A nanobody against a Chryseobacterium DUF6705 protein

The surface this nanobody covers is mostly beta strand, rich in aromatic and aliphatic side chains, with a helix and loops adding to the site. It belongs to a DUF6705 domain-containing protein from Chryseobacterium, and the sequence used may be a single domain of it.

Target sequence: MKNILLIILLSSAIACTAQTYPLRTFTEIPENTYLKDTNNELQGYEGVWKGTWNNRTIFITFKKNSYIYDNVLKYYKDNLIGKFKVLDSNGNILFDNTNISDDKAKI

Starting nanobody: QVQLVESGGGLVQAGDSLRLSCAASGRGVILLFMGWFRQAPGKERERVASIAVFVGLTDYADSVKGRFTISRDNAKRTLYLQMNTLKPEDTAVYYCAAQDLNQKIYWGQGTQVTVSS

The two are predicted to dock like this:
Amino acid sequence: MKNILLIILLSSAIACTAQTYPLRTFTEIPENTYLKDTNNELQGYEGVWKGTWNNRTIFITFKKNSYIYDNVLKYYKDNLIGKFKVLDSNGNILFDNTNISDDKAKI
Amino acid sequence: QVQLVESGGGLVQAGDSLRLSCAASGRGVILLFMGWFRQAPGKERERVASIAVFVGLTDYADSVKGRFTISRDNAKRTLYLQMNTLKPEDTAVYYCAAQDLNQKIYWGQGTQVTVSS
């Protein structure tokens, strides 16, 4: 019986400090916790990028926003914000959301 | 690091519909574009349709406009091609393709579509 108390003390110390979950947690997490980019993988995507596909060009601006409250899921998370401009082969704009607000640019 | 697996090909009659699926697997890679290409015997591989993943902008080859529809389910990471009013000239191996943020291109194994008259 004394061994059960020792195990409980060790596990309770670890559990009491955990209010964050790794970004790649695919199970349900509790309300008012934090789905955090613990490995900084979102930071690696930040910046301005250029891609081409079938004579179209996309310009991409990625930004990491941290600790953003999700009103549907009721917890905080790190987000990647993306804003895009697409040109055809003649330079005509096919799509441009570079001026939208960050809350509408979550990806 | 990204694997693309096509499904949904088969033998159908002219005028029939068919839906192709392409499941994308792999982690740590952001995809910018996805699309369908096809290659008929003795012909060069040609673009059929594509979609810009984050913006939803699509494009189609003239030969399929109005008959084919590309779409994507972000939650399932699955690309679709709905092919309506199929013609014998649509007979080909259909390939799923994707381009990541670093411009690397990934190809699926292909799925055969055969349209008999």
């Amino acid at each position: 019986m004394k061994n059960i108390l020792l195990i409980i003390l060790l596990s309770s110390a670890i559990a009491c400090t955990a209010q964050t979950y790794p970004l790649r947690t695919f199970t349900e997490i509790p309300e008012n916790t934090y789905l955090k980019d613990t490995n900084n993988e979102l930071q690696g995507y930040e910046g301005v990028w250029k891609g081409t596909w079938n004579n179209r060009t996309i310009f991409i601006t990625f930004k990491k926003n941290s600790y953003i409250y999700d009103n549907v899921l009721k917890y905080y998370k790190d987000n990647l914000i993306g804003k895009f401009k697409v040109l055809d082969s003649n330079g005509n704009i096919l799509f441009d959301n570079t001026n939208i607000s960050d809350d509408k640019a979550k990806i | 690091q990204v694997q693309l697996v096509e499904s949904g090909g088969g033998l159908v009659q002219a005028g029939d519909s068919l839906r192709l699926s392409c499941a994308a697997s792999g982690r740590g890679v952001i995809l910018l574009f996805m699309g369908w290409f096809r290659q008929a015997p003795g012909k060069e591989r040609e673009r059929v349709a594509s979609i810009a993943v984050f913006v939803g902008l699509t494009d189609y080859a003239d030969s399929v406009k109005g008959r084919f529809t590309i779409s994507r389910d972000n939650a399932k990471r699955t690309l679709y091609l709905q092919m309506n009013t199929l013609k014998p000239e649509d007979t080909a191996v259909y390939y799923c393709a994707a381009q990541d943020l670093n411009q690397k291109i990934y190809w699926g194994q292909g799925t055969q579509v055969t349209v008999s008259s």

Nothing here has been measured: structures and outcomes alike are computed predictions. Numbering runs sequentially along each chain and follows no antibody scheme.

At the outset, the binder's CDR1 and CDR3 meet around target Tyr45 and Phe62, while CDR2 reaches from target Arg56 to Phe84 and Phe95. All three loops and part of the framework touch target Trp53. Each mutant is a single swap in the parent, meaning the best design so far.

We begin with Leu101Gly in CDR3, where the leucine rests against target Tyr45, Trp49 and Phe62. The swap is predicted to weaken binding. The mutant cannot be placed reliably on the target, probably because glycine leaves this aromatic cluster uncovered and loosens the loop. The starting design remains the parent.

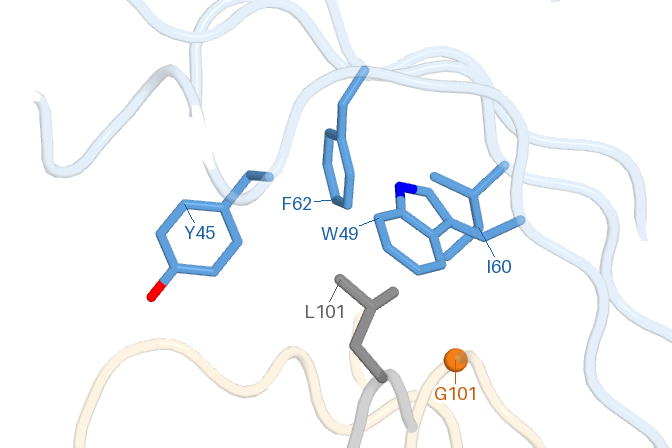
Leu101Gly, with the old side chain gray, the new residue orange, and target Tyr45, Trp49, Ile60 and Phe62 blue. In every panel, a dashed line is a polar contact in that particular model; the text counts only contacts that most of the models share.

Ala52Ile enlarges a CDR2 residue that has no consistent contact with the target. For this variant the predicted affinity improves, and it becomes the parent. The isoleucine reaches target Trp53, Ile58 and Val86, which suggests that it fills a hydrophobic gap alanine leaves open. The binder also shifts: its Ser50 gains a hydrogen bond to target Asn54 and its Arg27 moves away from the like charge of target Arg24, although its Phe37 leaves Trp53.

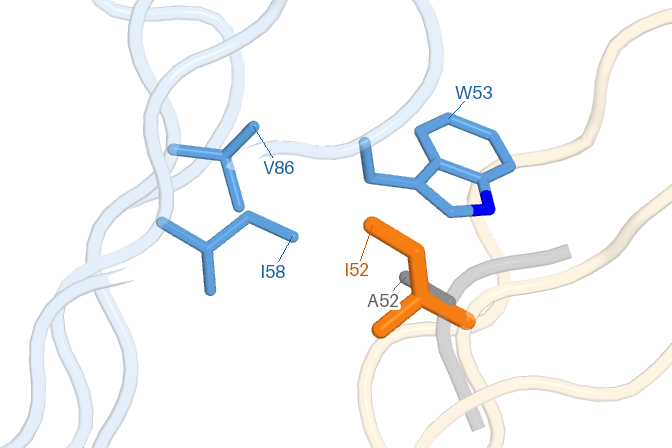
Ala52Ile with target Trp53, Ile58 and Val86.

Ile52Ser puts a small polar residue in place of the isoleucine lying against target Trp53, Ile58 and Val86. With this swap included, the binder is expected to fall far short of the parent. No dependable binding arrangement emerges. Serine presumably offers too little nonpolar surface, and its hydroxyl is costly to bury, so isoleucine stays.

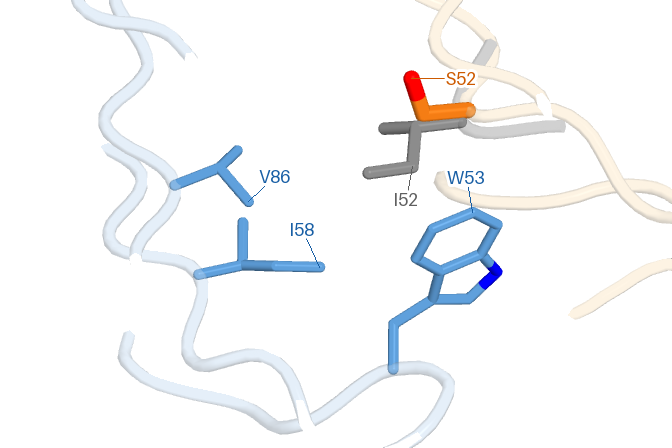
Ile52Ser laid onto the parent's pose, with target Trp53, Ile58 and Val86.

Asp59Ser changes a CDR2 aspartate that touches target Trp53 and Asn54 and forms a salt bridge with Arg56. Predicted binding holds, and the parent is kept. In a shifted pose, serine still touches Trp53 and Asn54 but has no salt bridge. The charge pair apparently adds little net benefit, as is common where water competes for both partners.

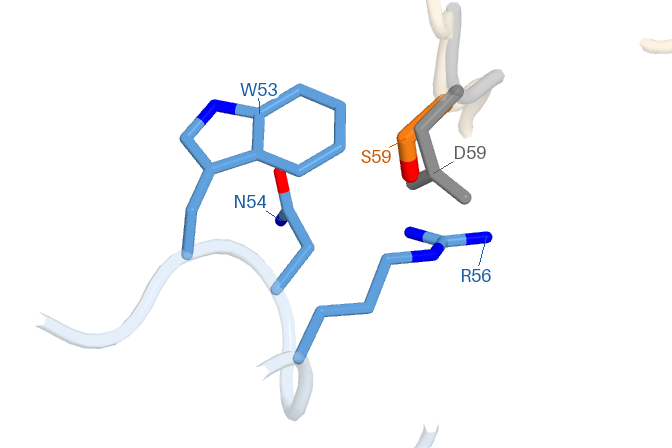
Asp59Ser with target Trp53, Asn54 and Arg56.

In CDR1, Gly28Pro replaces a glycine whose backbone hydrogen-bonds to target Tyr45. This mutant is predicted to bind less avidly than the parent. Proline leans on target Arg24 instead, the hydrogen bond disappears, and binder Arg27 leaves target Phe26. Having no amide hydrogen and a restricted backbone, proline probably cannot hold the loop against Tyr45 as glycine does.

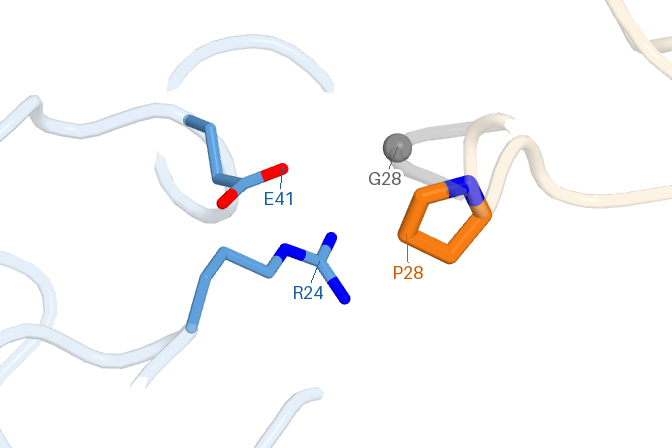
Gly28Pro with target Arg24 and Glu41.

Ile51Arg alters a CDR2 residue that only grazes target Trp53. The swap weakens modelled binding. Arginine is just as marginal a contact, while binder Ser50 comes off Trp53 and binder Asp59 gains a hydrogen bond to target Asn54. This position usually faces a nanobody's own core, so a charge here may unsettle the support for CDR2.

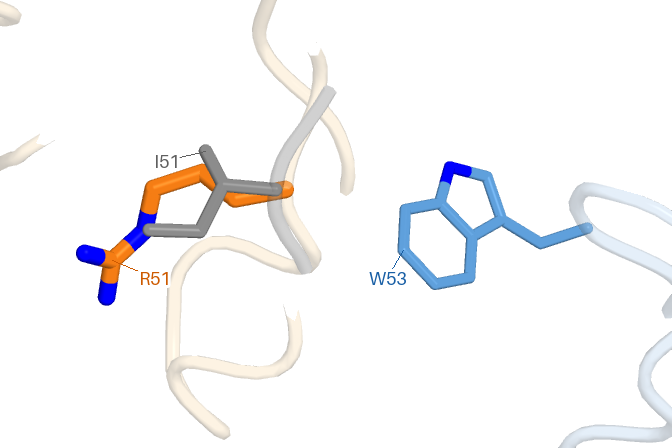
Ile51Arg beside target Trp53.

Ile52Pro returns to the CDR2 side chain that contacts target Trp53, Ile58 and Val86. The computed affinity of this variant declines sharply, and the binder finds no well-defined seat on the target. Proline is nonpolar, but it likely lacks the reach of isoleucine and may distort the loop as well.

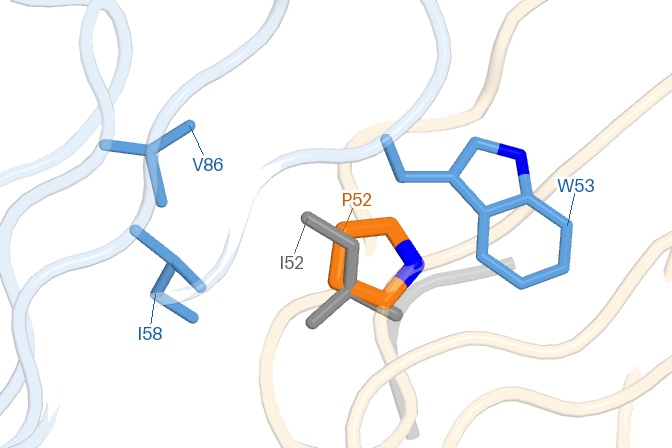
Ile52Pro with target Trp53, Ile58 and Val86.

Leu101Gly now comes up in the parent carrying Ile52, where the leucine still meets target Tyr45, Trp49 and Phe62. As long as it has this glycine, the binder is predicted to underperform the parent by a wide margin. Again its placement is uncertain, so the improvement in CDR2 seems unable to stand in for the CDR3 contact.

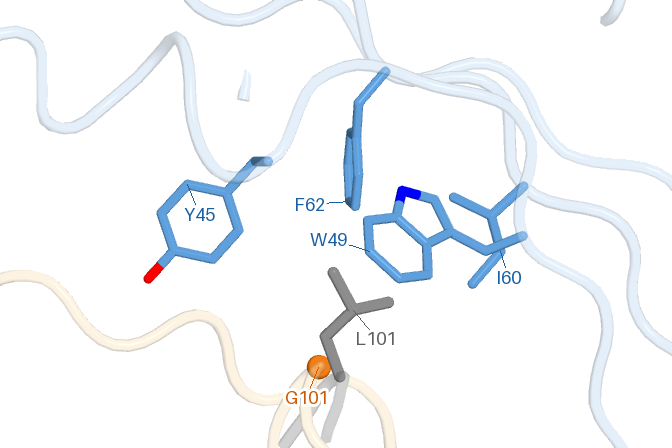
Leu101Gly laid onto the parent's pose, with target Tyr45, Trp49, Ile60 and Phe62.

Further along CDR3, Gln103Asp changes a glutamine with no lasting hold on the target. Modelled binding stays about level, and the swap is not carried forward. Aspartate does not engage the target either, which probably explains the tolerance. A new contact between binder Val55 and target Val86 brings no evident gain.

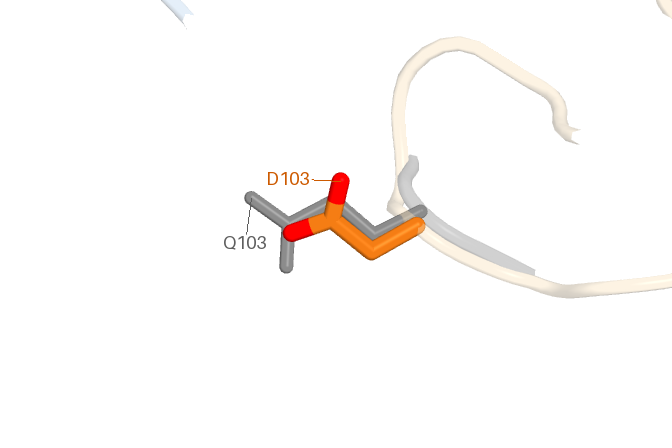
Gln103Asp, with no target residue near enough to draw.

Ile51Trp puts a large aromatic ring where the CDR2 isoleucine brushes target Trp53. The mutant is expected to bind less tightly than the parent. Tryptophan makes no stable contact with the target, and neighbouring Ile52 loses target Ile58. Taken with the arginine result, this suggests that Ile51 serves to shape the loop and that larger replacements disturb it.

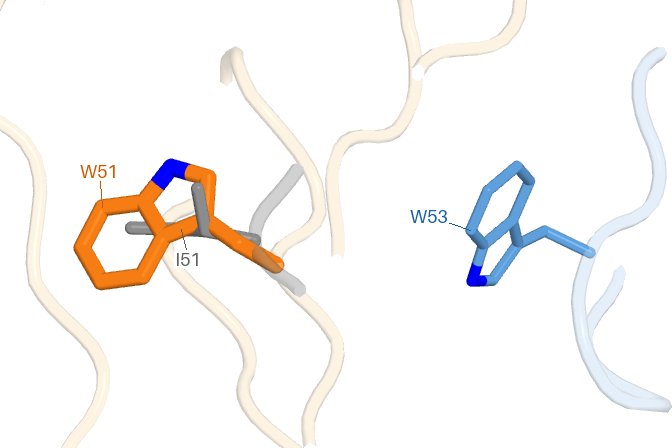
Ile51Trp beside target Trp53.

Ile52Val shortens by one carbon the side chain that sits against target Trp53, Ile58 and Val86. The swap greatly weakens predicted binding. Valine only skims Ile58 and Val86, binder Asp59 loses target Trp53 and Asn54, and binder Arg27 is back near target Arg24. Since alanine, serine, proline and valine all trail isoleucine, the position seems to need length as well as hydrophobicity.

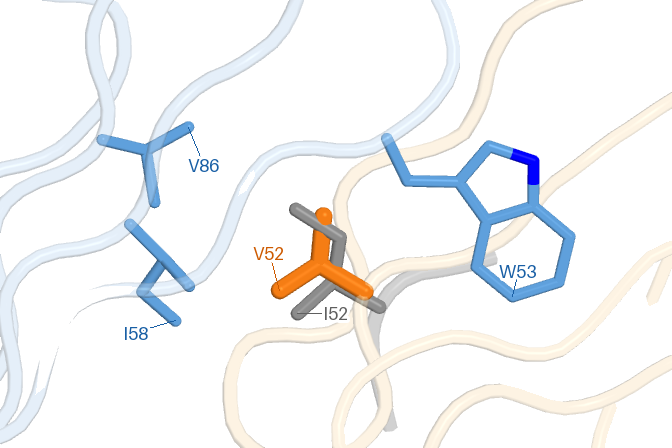
Ile52Val with target Trp53, Ile58 and Val86.

Arg27Thr replaces a CDR1 arginine that lies against target Phe26. For this variant the predicted affinity holds steady, and the parent stays. Threonine touches target Arg24 instead, so one peripheral contact appears to be traded for another of similar worth.

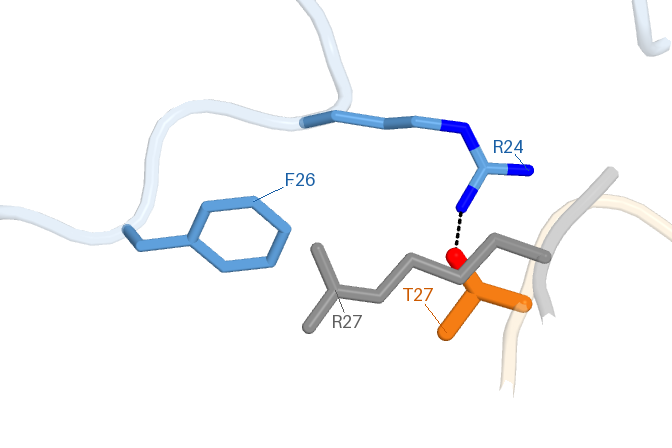
Arg27Thr with target Arg24 and Phe26.

Leu101Tyr brings an aromatic ring to the CDR3 position that contacts target Tyr45, Trp49 and Phe62. With tyrosine there, the binder is expected to lag behind the parent. The new ring keeps Tyr45 but misses Trp49 and Phe62. Glycine and tyrosine both do worse than leucine, which points to a matter of fit, the long, flat ring probably being unable to settle where the branched side chain does.

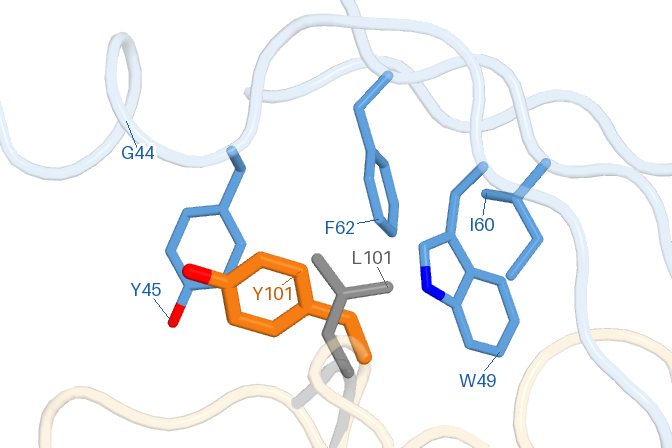
Leu101Tyr with target Gly44, Tyr45, Trp49, Ile60 and Phe62.

Val29Phe enlarges a CDR1 residue in glancing contact with target Tyr45. Computed binding worsens. The new residue makes a backbone hydrogen bond to Tyr45, and contacts rearrange elsewhere: binder Phe37 gains target Trp53 as Ile52 loses it, and binder Ser50 gives up its hydrogen bond to target Asn54. These mixed changes do not clearly explain the decline.

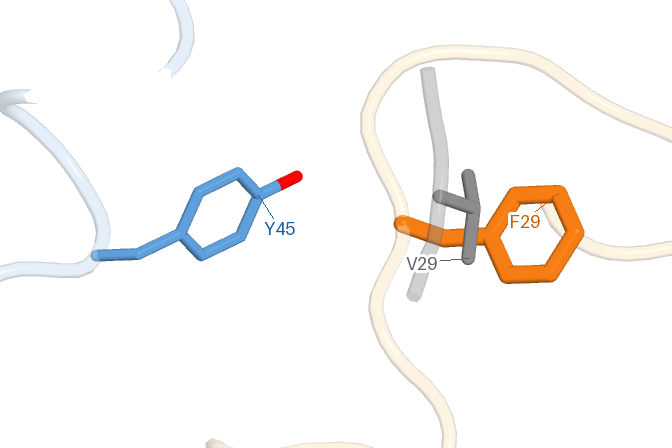
Val29Phe beside target Tyr45.

Phe33Ser exchanges the CDR1 ring that covers target Trp53 and Ile58 for a small hydroxyl group. The mutant is predicted to bind about as avidly as the parent, which is retained. Serine still touches Trp53 and adds a hydrogen bond to target Asn54, while binder Leu32 also picks up Trp53. These gains plausibly offset the missing ring.

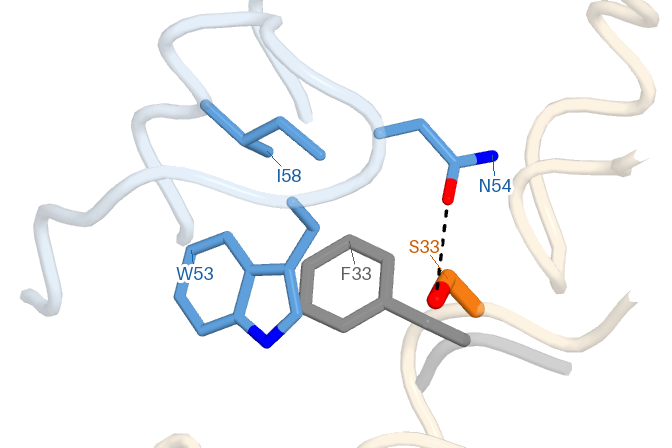
Phe33Ser with target Trp53, Asn54 and Ile58.

Val55Leu lengthens the CDR2 side chain that nestles against target Phe84 and Phe95. The swap severely weakens predicted binding. With no trustworthy pose there are no new contacts to inspect, but a reasonable guess is that the space beside these rings suits compact, beta-branched valine and cannot take leucine.

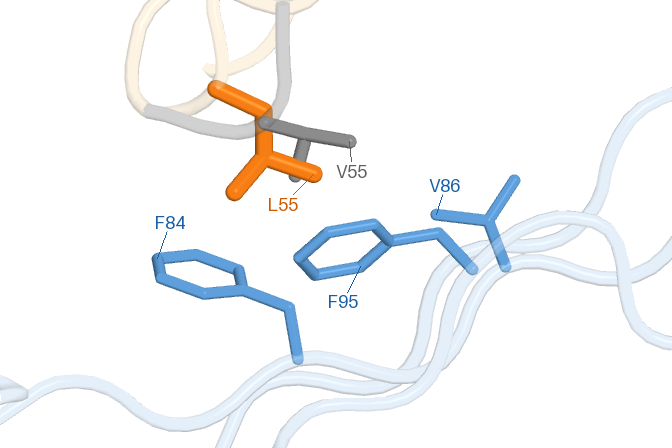
Val55Leu with target Phe84, Val86 and Phe95.

Leu32Trp changes the CDR1 leucine that rests on target Ile60. The modelled affinity of this variant declines. Tryptophan lies over target Gly51, Thr52 and Ile58 instead, and the binder shifts, so that its Phe33 loses Ile58 and its Arg27 approaches target Arg24. The indole is probably too large for the leucine's place and takes room from its neighbour.

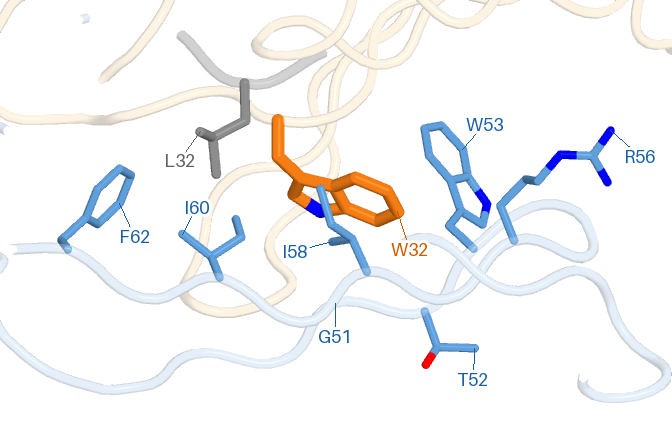
Leu32Trp with target Gly51, Thr52, Trp53, Arg56, Ile58, Ile60 and Phe62.

Ile105Glu introduces a negative charge at a CDR3 position with no regular target contact. With this swap included, the binder is predicted to outbind the parent, and the mutant takes its place. Glutamate itself only brushes target Trp53, but the pose shifts. Binder Phe33 spreads onto target Gly51 and Thr52 and framework Phe37 regains Trp53, while binder Ile52 leaves Trp53 and binder Ser50 loses its bond to target Asn54. The benefit is probably indirect, and since Val29Phe causes a similar rearrangement with the opposite outcome, the contacts alone do not account for it.

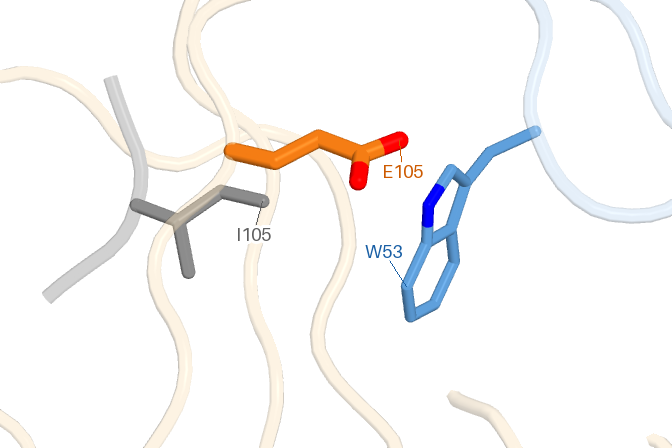
Ile105Glu beside target Trp53.

The best design overall is therefore Ala52Ile/Ile105Glu. It is predicted to bind far better than the starting nanobody, though the modelled interface is only moderately certain.

Final sequence: QVQLVESGGGLVQAGDSLRLSCAASGRGVILLFMGWFRQAPGKERERVASIIVFVGLTDYADSVKGRFTISRDNAKRTLYLQMNTLKPEDTAVYYCAAQDLNQKEYWGQGTQVTVSS

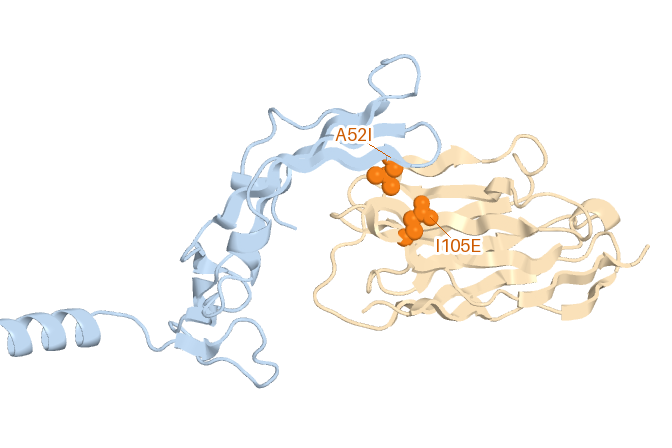
The final complex, with the target pale blue, the binder pale orange, and the Ala52Ile/Ile105Glu side chains as orange spheres.

What the predictions favor on this target is a set of closely sized hydrophobic side chains. The binder does best with leucine at 101 for the cluster of target Tyr45, Trp49 and Phe62, with valine at 55 for target Phe84 and Phe95, and with isoleucine at 52, which ends up against target Val86. Binder Ile30, Phe54 and Leu57 extend this nonpolar cover, although no mutant tests them. Target Trp53 is surrounded by residues from all three loops and the framework. The predictions also prefer binder Leu32 on target Ile60, Gly28 for its backbone bond to target Tyr45, Ile51 behind CDR2, and glutamate over isoleucine at 105 on the rim.

There is room for change at binder positions 27, 33, 59 and 103, where the polar swaps tried leave predicted binding about the same, even at the cost of the salt bridge to target Arg56. The predictions argue against proline at 28 or 52, glycine or tyrosine at 101, and bulkier residues at 29, 32 and 51. They also warn against assuming that a conservative swap is safe, since one carbon fewer at 52 or one more at 55 brings a large computed loss.